Side-chain replacements in a minibinder against a TF-B3 domain-containing protein

A binder for this site has to cover aromatic and aliphatic side chains while also satisfying the charged and polar groups that lie among them, since a polar group stripped of water is costly unless it finds a new partner. The target was a TF-B3 domain-containing protein from Malpighiales, possibly a single domain of it, and the binder was a 90-residue minibinder with three helices. All structures and binding outcomes described here were computed, not measured.

Target sequence: MEQIQLFTKQLSRTDVLYALSVPSNALQYFIIPEGAHSVEFEAVDLTGFTWRFRLSTRSTGRYPKPVILQSSWHRFVEQKGLIPNDRVMFFLDHDEENGIRCRVRAQRKIMRLFGYDFWVDVQDLHFYDV

Starting binder sequence: DDPDLADLSPQEARIYRIAEAHSDGENEGPDSPAVVALARESLYLLTQAAEVARASGSPEARREERRLRREATEAFERLIAVDREEERQQ

This is the structural model for those sequences.
């Protein structure tokens, strides 16, 4: 096993516009300091850029959900040009030169054929540069 | 494509955010408790390394950051070994 998936999510409209709602089972991989309600972590994208994200366990409703807060998440959304139904993946990955890293990757579904979805990395999409 | 995502106002989007969290991302299946513990340790050490590096640029902070990143890598290498052993026991 070369990677550990923390979570993968197909983005909703609210995820793109506001904060990223994180699947609850991903919390098992995070340690939040005693007395705190959030933790900041880094993730490296495919271009080698390091993003800082803040995962918060404070909920805004009846159903507690971890979220990656808007201020840190919005920069990533804007820089990558993410839209609803794109998917984001966070995972631990072994890099022989740098050791273990937390990675972030974003993909867009470009087609569905015979029940199969075809995904490409969003930074590889040149068709939106018109 | 998702009919529940029809043109929502900002207020409606906030109201329905909780329900959208139940459309979880794709997962291959649960990792064993031992694998989870080592992944959690590795990520914790990476987080501490990043915090140390942010707090100071001193030579002492840089040495501590490198130590923490080495420990995170070692925890992940133990994870790989545990995962392989669990596969053999199936």
């Amino acid at each position: 096993m070369e990677q550990i998936q923390l979570f993968t999510k197909q983005l909703s409209r609210t995820d793109v516009l506001y904060a990223l709602s994180v699947p609850s089972n991903a919390l098992q991989y995070f340690i939040i300091p005693e007395g705190a309600h959030s933790v900041e972590f880094e993730a490296v994208d495919l271009t080698g850029f390091t993003w800082r994200f803040r995962l918060s366990t404070r909920s805004t409703g009846r159903y507690p959900k971890p979220v990656i807060l808007q201020s840190s998440w919005h920069r990533f959304v804007e820089q990558k040009g993410l839209i609803p139904n794109d998917r984001v993946m966070f995972f631990l990955d072994h890099d022989e030169e740098n050791g273990i890293r937390c990675r972030v990757r974003a993909q867009r579904k470009i087609m569905r054929l015979f029940g199969y979805d075809f995904w490409v990395d969003v930074q590889d999409l040149h068709f939106y540069d018109v | 494509d998702d009919p529940d995502l029809a043109d929502l106002s900002p207020q409606e989007a906030r109201i329905y955010r909780i329900a959208e969290a139940h459309s979880d991302g794709e997962n291959e299946g649960p990792d064993s408790p031992a694998v989870v513990a080592l992944a959690r340790e590795s990520l914790y050490l990476l987080t501490q390394a990043a915090e140390v590096a942010r707090a100071s640029g001193s030579p002492e902070a840089r040495r501590e950051e490198r130590r923490l990143r080495r420990e995170a890598t070692e925890a992940f290498e133990r994870l790989i070994a545990v995962d392989r052993e669990e596969e053999r026991q199936q």

Each round made one or two replacements in the baseline, the best binder up to that point, and ranked the variant against it.

Round 1 made the replacement P10Y, which probably left the binder holding the target far less tightly. P10, in helix 1, had no consistent target contact, and the variant could not be placed reliably on the target. Proline often suits the start of a helix, so the cost may have been structural, but the contacts did not explain it.

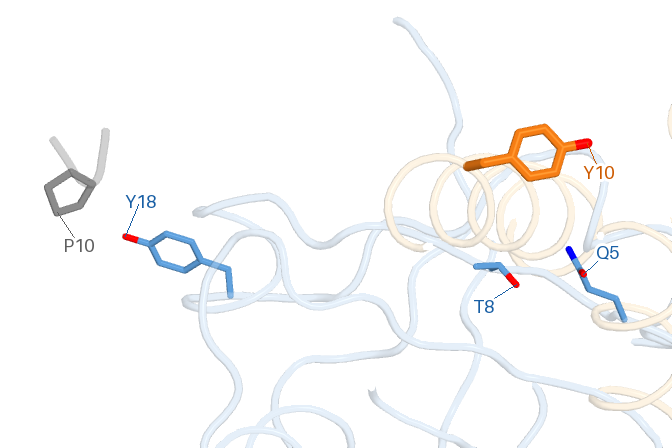
P10Y overlaid on the earlier pose near target Q5, T8 and Y18, with the old side chain in gray, the new one in orange and target residues in blue. Dashes in these pictures mark polar contacts in a single prediction; the discussion ignores those that don't recur across predictions.

With D24E and L43F in place in round 2, predicted binding fell sharply. Loop residue D24 had only grazed target T8, P23 and K65, whereas L43 in helix 2 had rested against target Y29, F30 and L92. The variant gave no dependable binding geometry. Phenylalanine may have crowded that hydrophobic patch, or the longer acid may have disturbed the loop, and the two effects could not be separated.

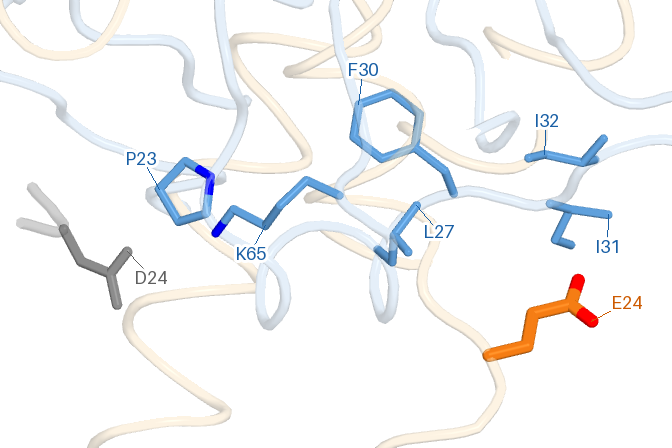
D24E overlaid on the earlier pose, with target P23, F30 and K65.

Carrying A50V, the round 3 variant was probably a weaker binder than the baseline. Both alanine and valine at this helix 2 position lay against target E42, but the binder shifted on the target. Its R84 gained a salt bridge to target E2, while its L43 lost contact with target Y29. The branched side chain seemingly needed more room than this close approach offered.

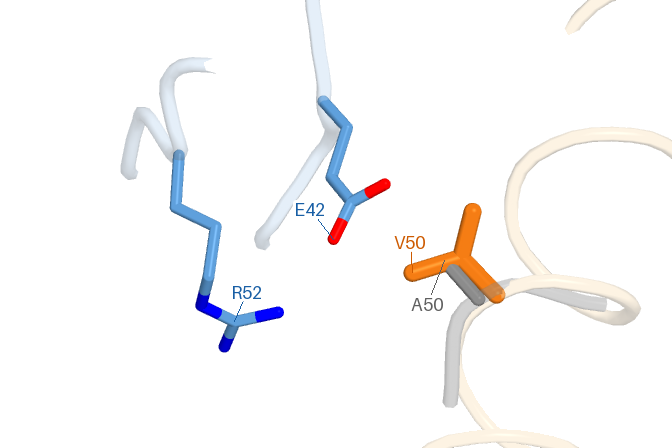
A50V beside target E42 and R52.

In round 4, D31F probably left the binder attached far less tightly. D31, in the loop before helix 2, had formed a hydrogen bond to target Y29, and the variant had no reliable placement. A phenylalanine side chain cannot supply that bond, which suggested that this position needed a polar partner for the tyrosine more than a second ring.

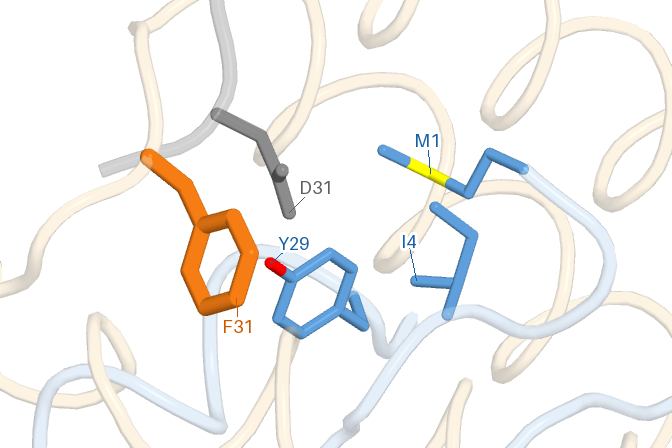
D31F overlaid on the earlier pose, with target M1, I4 and Y29.

With D24S in place in round 5, computed binding dropped steeply. The light contacts of D24 with target T8, P23 and K65 hardly accounted for this, and the modelled complex was too uncertain to show what serine did. Both variants lacking D24 had fared badly, consistent with a role for aspartate in shaping the binder's own loop.

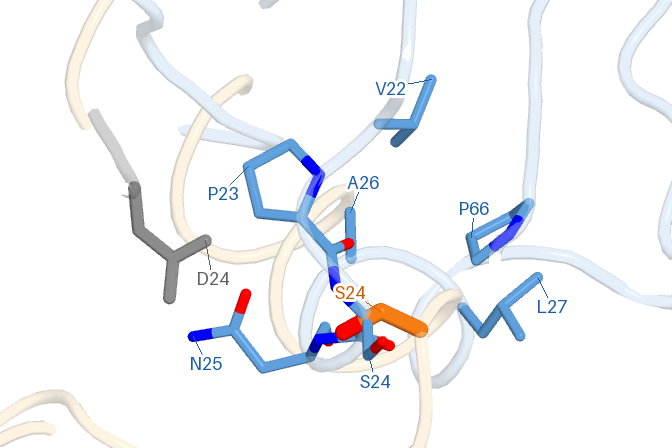
D24S overlaid on the earlier pose, with target P23, S24 and N25.

Carrying A6D and E20Y, the round 6 variant was probably a far weaker binder than the baseline. A6, in the opening loop, had no lasting target contact, and E20 in helix 1 only brushed target K9. No trustworthy arrangement emerged for the variant, so the loss was unexplained and could not be assigned to either replacement. The starting design remained the baseline.

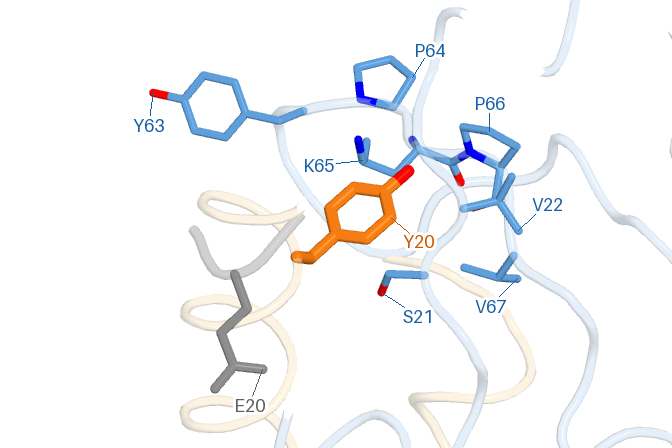
E20Y overlaid on the earlier pose, with target S21, K65 and V67.

Round 7 combined E12D and I15F, which probably left the binder gripping the target far more tightly. Neither helix 1 position had previously kept a target contact. D12 now lay against target L69 and S71, forming hydrogen bonds to the backbone of Q70 and S71 and to the S71 side chain. F15 settled against target Y18 and Q70.

Nearby binder residues also engaged: D2 formed a salt bridge with target R58, D4 a hydrogen bond with target S59, and Y16 a contact with target S56. A short carboxylate is well suited to accepting bonds from backbone amides, and a phenyl ring offers a tyrosine a broad surface. Together they plausibly anchored this end of the binder, although neither was tested alone. Both were carried forward.

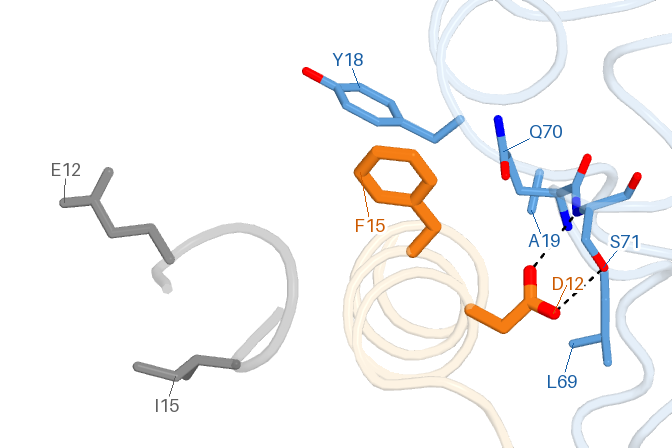
E12D and I15F with target Y18, L69, Q70 and S71, the old binder overlaid on the new pose.

With I18L and R54S in place in round 8, predicted binding fell, and the pair was not kept. Leucine preserved the contact that I18 in helix 1 had made with target Y18. R54 in helix 2 had formed a salt bridge with target E40 and lain against target R52 despite their like charges, whereas serine scarcely reached R52. Binder E28 also lost a backbone hydrogen bond to target N25. Removing the long arginine was the likelier cause, though it was not isolated.

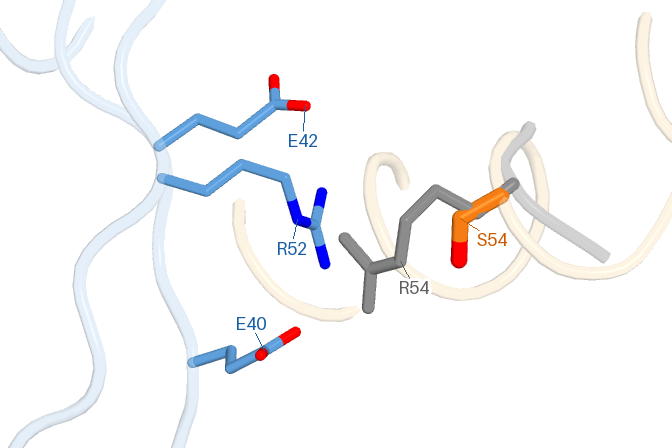
R54S beside target E40, E42 and R52.

Carrying L43V and L46I, the round 9 variant probably bound no differently from the baseline, which was retained. In helix 2, L43 had contacted target Y29, F30 and C102, and valine instead met target L6, F30 and L92. Isoleucine kept the contacts of L46 with target I100 and R101 and added C102. Binder I80 gained target I4, while binder T73 lost its hydrogen bond to target I100 and binder F76 left target E2. The patch appeared to accept a rearrangement of aliphatic groups, with gains offsetting losses.

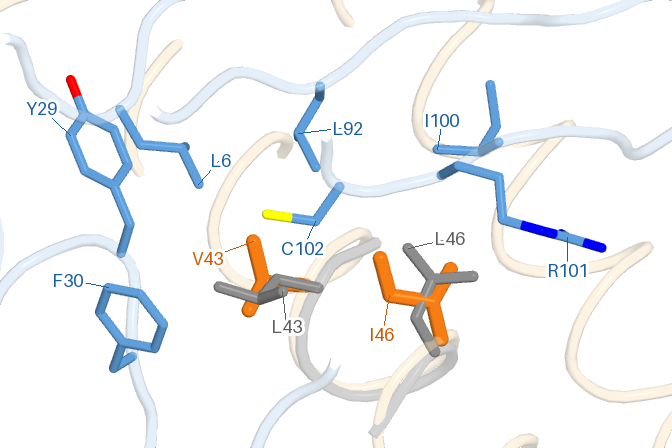
L43V and L46I among target L6, F30, L92, I100 and C102.

In round 10, G29N probably left the binder holding the target more tightly. The loop glycine had no consistent contact, whereas asparagine formed a hydrogen bond to target Y29. A backbone hydrogen bond to target N25 passed from binder E28 to N27, and binder F76 lost contact with target E2. The gain may have come from the new amide bond partner for the tyrosine or from a less flexible loop. This variant became the baseline.

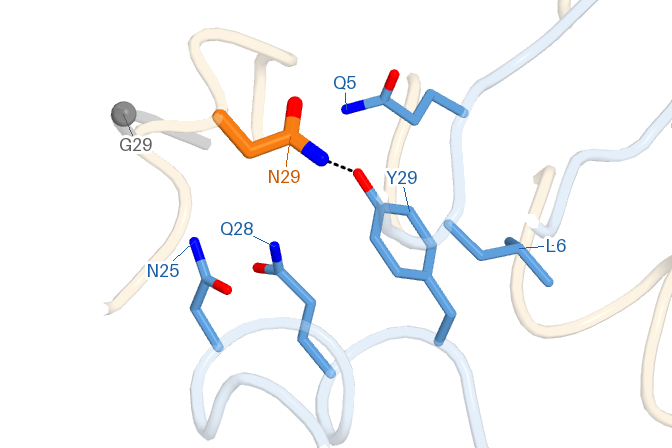
G29N near target N25, Q28 and Y29.

With N27G and L79A in place in round 11, modelled binding rose. Loop residue N27 had rested on target P23 and bonded through its backbone to target N25, and glycine only skimmed both. In helix 3, alanine gave up most of the contact of L79 with target I4. However, binder G25 and E26 gained backbone-to-backbone hydrogen bonds with target S24 and N25, respectively, and the E26 backbone made a further bond to N25.

Glycine may have let the loop lie closer to the target's main chain, outweighing the lost contacts, which included the bond from binder N29 to target Y29. The separate contributions of the two replacements were unknown, and both were carried forward.

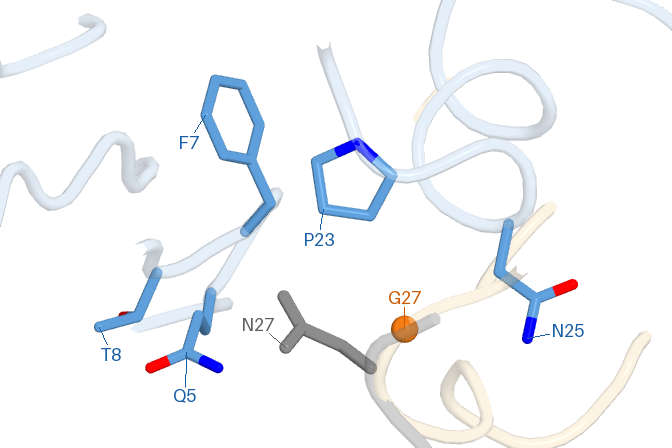
N27G near target T8, P23 and N25.

Carrying D83R, the round 12 variant was probably about as strong a binder as the baseline. D83 in helix 3 had lain against target M1, while arginine formed a hydrogen bond to the backbone of target Q3. Salt bridges from binder D7 to target R54 and from binder R54 to target E42 were lost. These changes may have cancelled out, and D83 was retained.

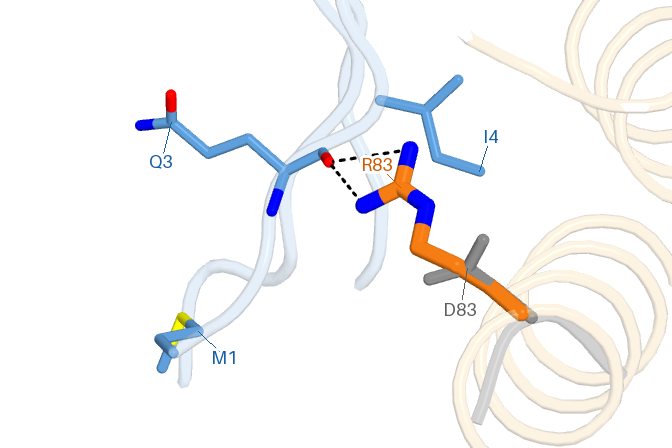
D83R beside target M1, Q3 and I4.

In round 13, R40K probably left the binder attached just as tightly. R40 in helix 2 had stretched across target Y29, F30 and I31, and lysine still met Y29 and I31. Both residues carry a long methylene chain beneath a positive tip, which likely made them interchangeable on this nonpolar surface. The baseline was unchanged.

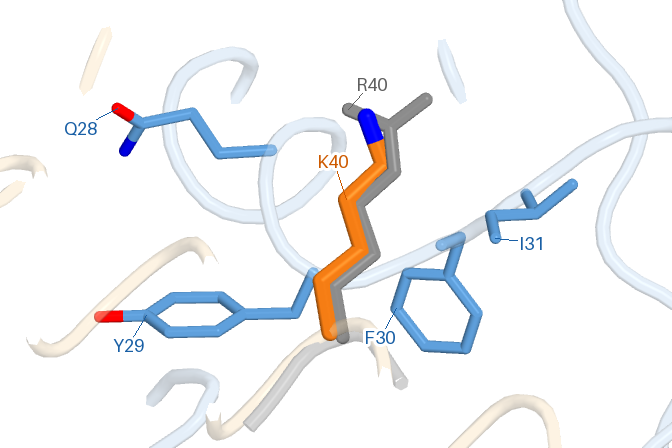
R40K against target Y29, F30 and I31.

With Q11R and F15Y in place in round 14, predicted binding stayed level, and neither helix 1 replacement was kept. Q11 had formed a hydrogen bond to target Q70, which arginine only brushed. Tyrosine met target Y18 and Q70 as F15 had, suggesting that either ring could serve. The two salt bridges lost in round 12 disappeared again, without evident net cost.

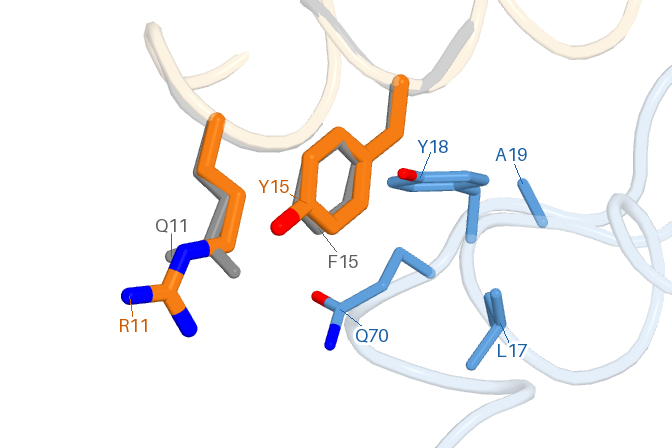
Q11R and F15Y near target Y18, A19 and Q70.

Carrying D7Q and I18L, the round 15 variant probably bound about as well as the baseline and was not adopted. In the opening loop, glutamine exchanged the salt bridge between D7 and target R54 for a glancing contact with target G35. L18 again rested on target Y18. That salt bridge thus looked dispensable, and the apparent tolerance of leucine pointed further toward R54S as the liability in round 8.

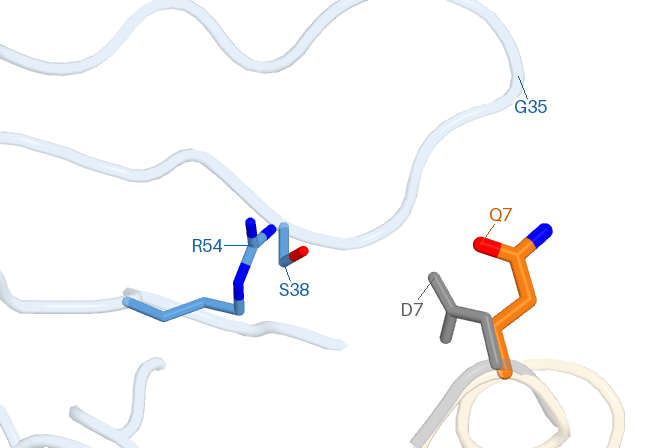
D7Q near target G35, S38 and R54.

In round 16, L46Y probably left the binder holding the target just as tightly. Tyrosine kept the helix 2 contacts with target I100 and R101 and added C102. In helix 3, binder R69 lost both its packing and its like-charge approach to target R101, and binder T73 no longer lay against target I100. The ring seemed to fit at its neighbours' expense, and L46 was retained.

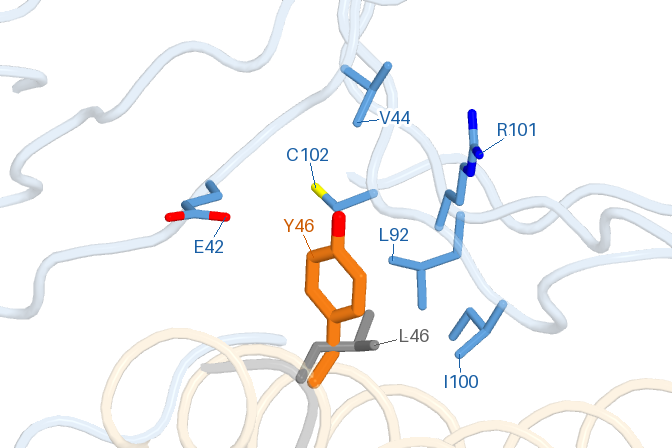
L46Y among target L92, I100, R101 and C102.

The best design overall was the round 11 variant, carrying E12D, I15F, N27G, G29N and L79A. It was predicted to bind far better than the start, and its interface was modelled with confidence.

Final binder sequence: DDPDLADLSPQDARFYRIAEAHSDGEGENPDSPAVVALARESLYLLTQAAEVARASGSPEARREERRLRREATEAFERAIAVDREEERQQ

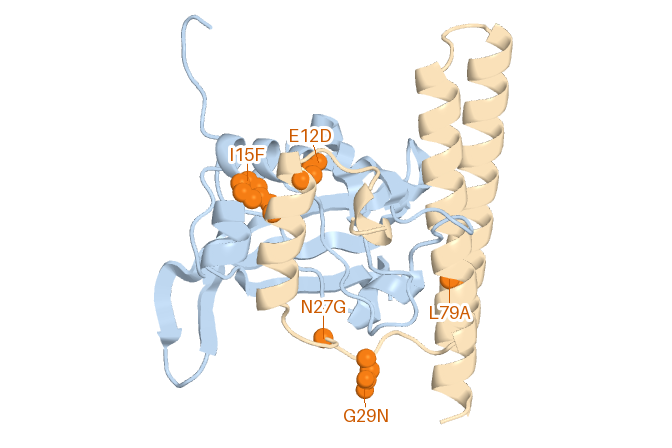
The whole final complex, with the target in pale blue, the binder in pale orange and side chains that differ from the start as orange spheres.

Overall, the predictions favored a helix 1 that paired a short hydrogen-bond acceptor at position 12, facing target Q70 and S71, with an aromatic ring at 15, facing target Y18. In the final model, binder Y16 lay on target V67 and L69, and binder D2, D4 and E20 paired with target R58. In the following loop, the predictions favored aspartate at 24 and 31, asparagine at 29 and glycine at 27, the last tested only with alanine at 79. The binder's backbone then bonded to target S24 and N25.

On helices 2 and 3, the favored designs offered a long basic residue at 40 and an aliphatic one at 43 to the surface around target F30, and placed a hydrophobic residue at 46 and phenylalanine at 76 against target I100. They kept a small alanine at 50 and arginine at 54 near target E42. The predictions argued against tyrosine at 10, serine at 24, phenylalanine at 31 and valine at 50, and against the pairs D24E with L43F, A6D with E20Y, and I18L with R54S.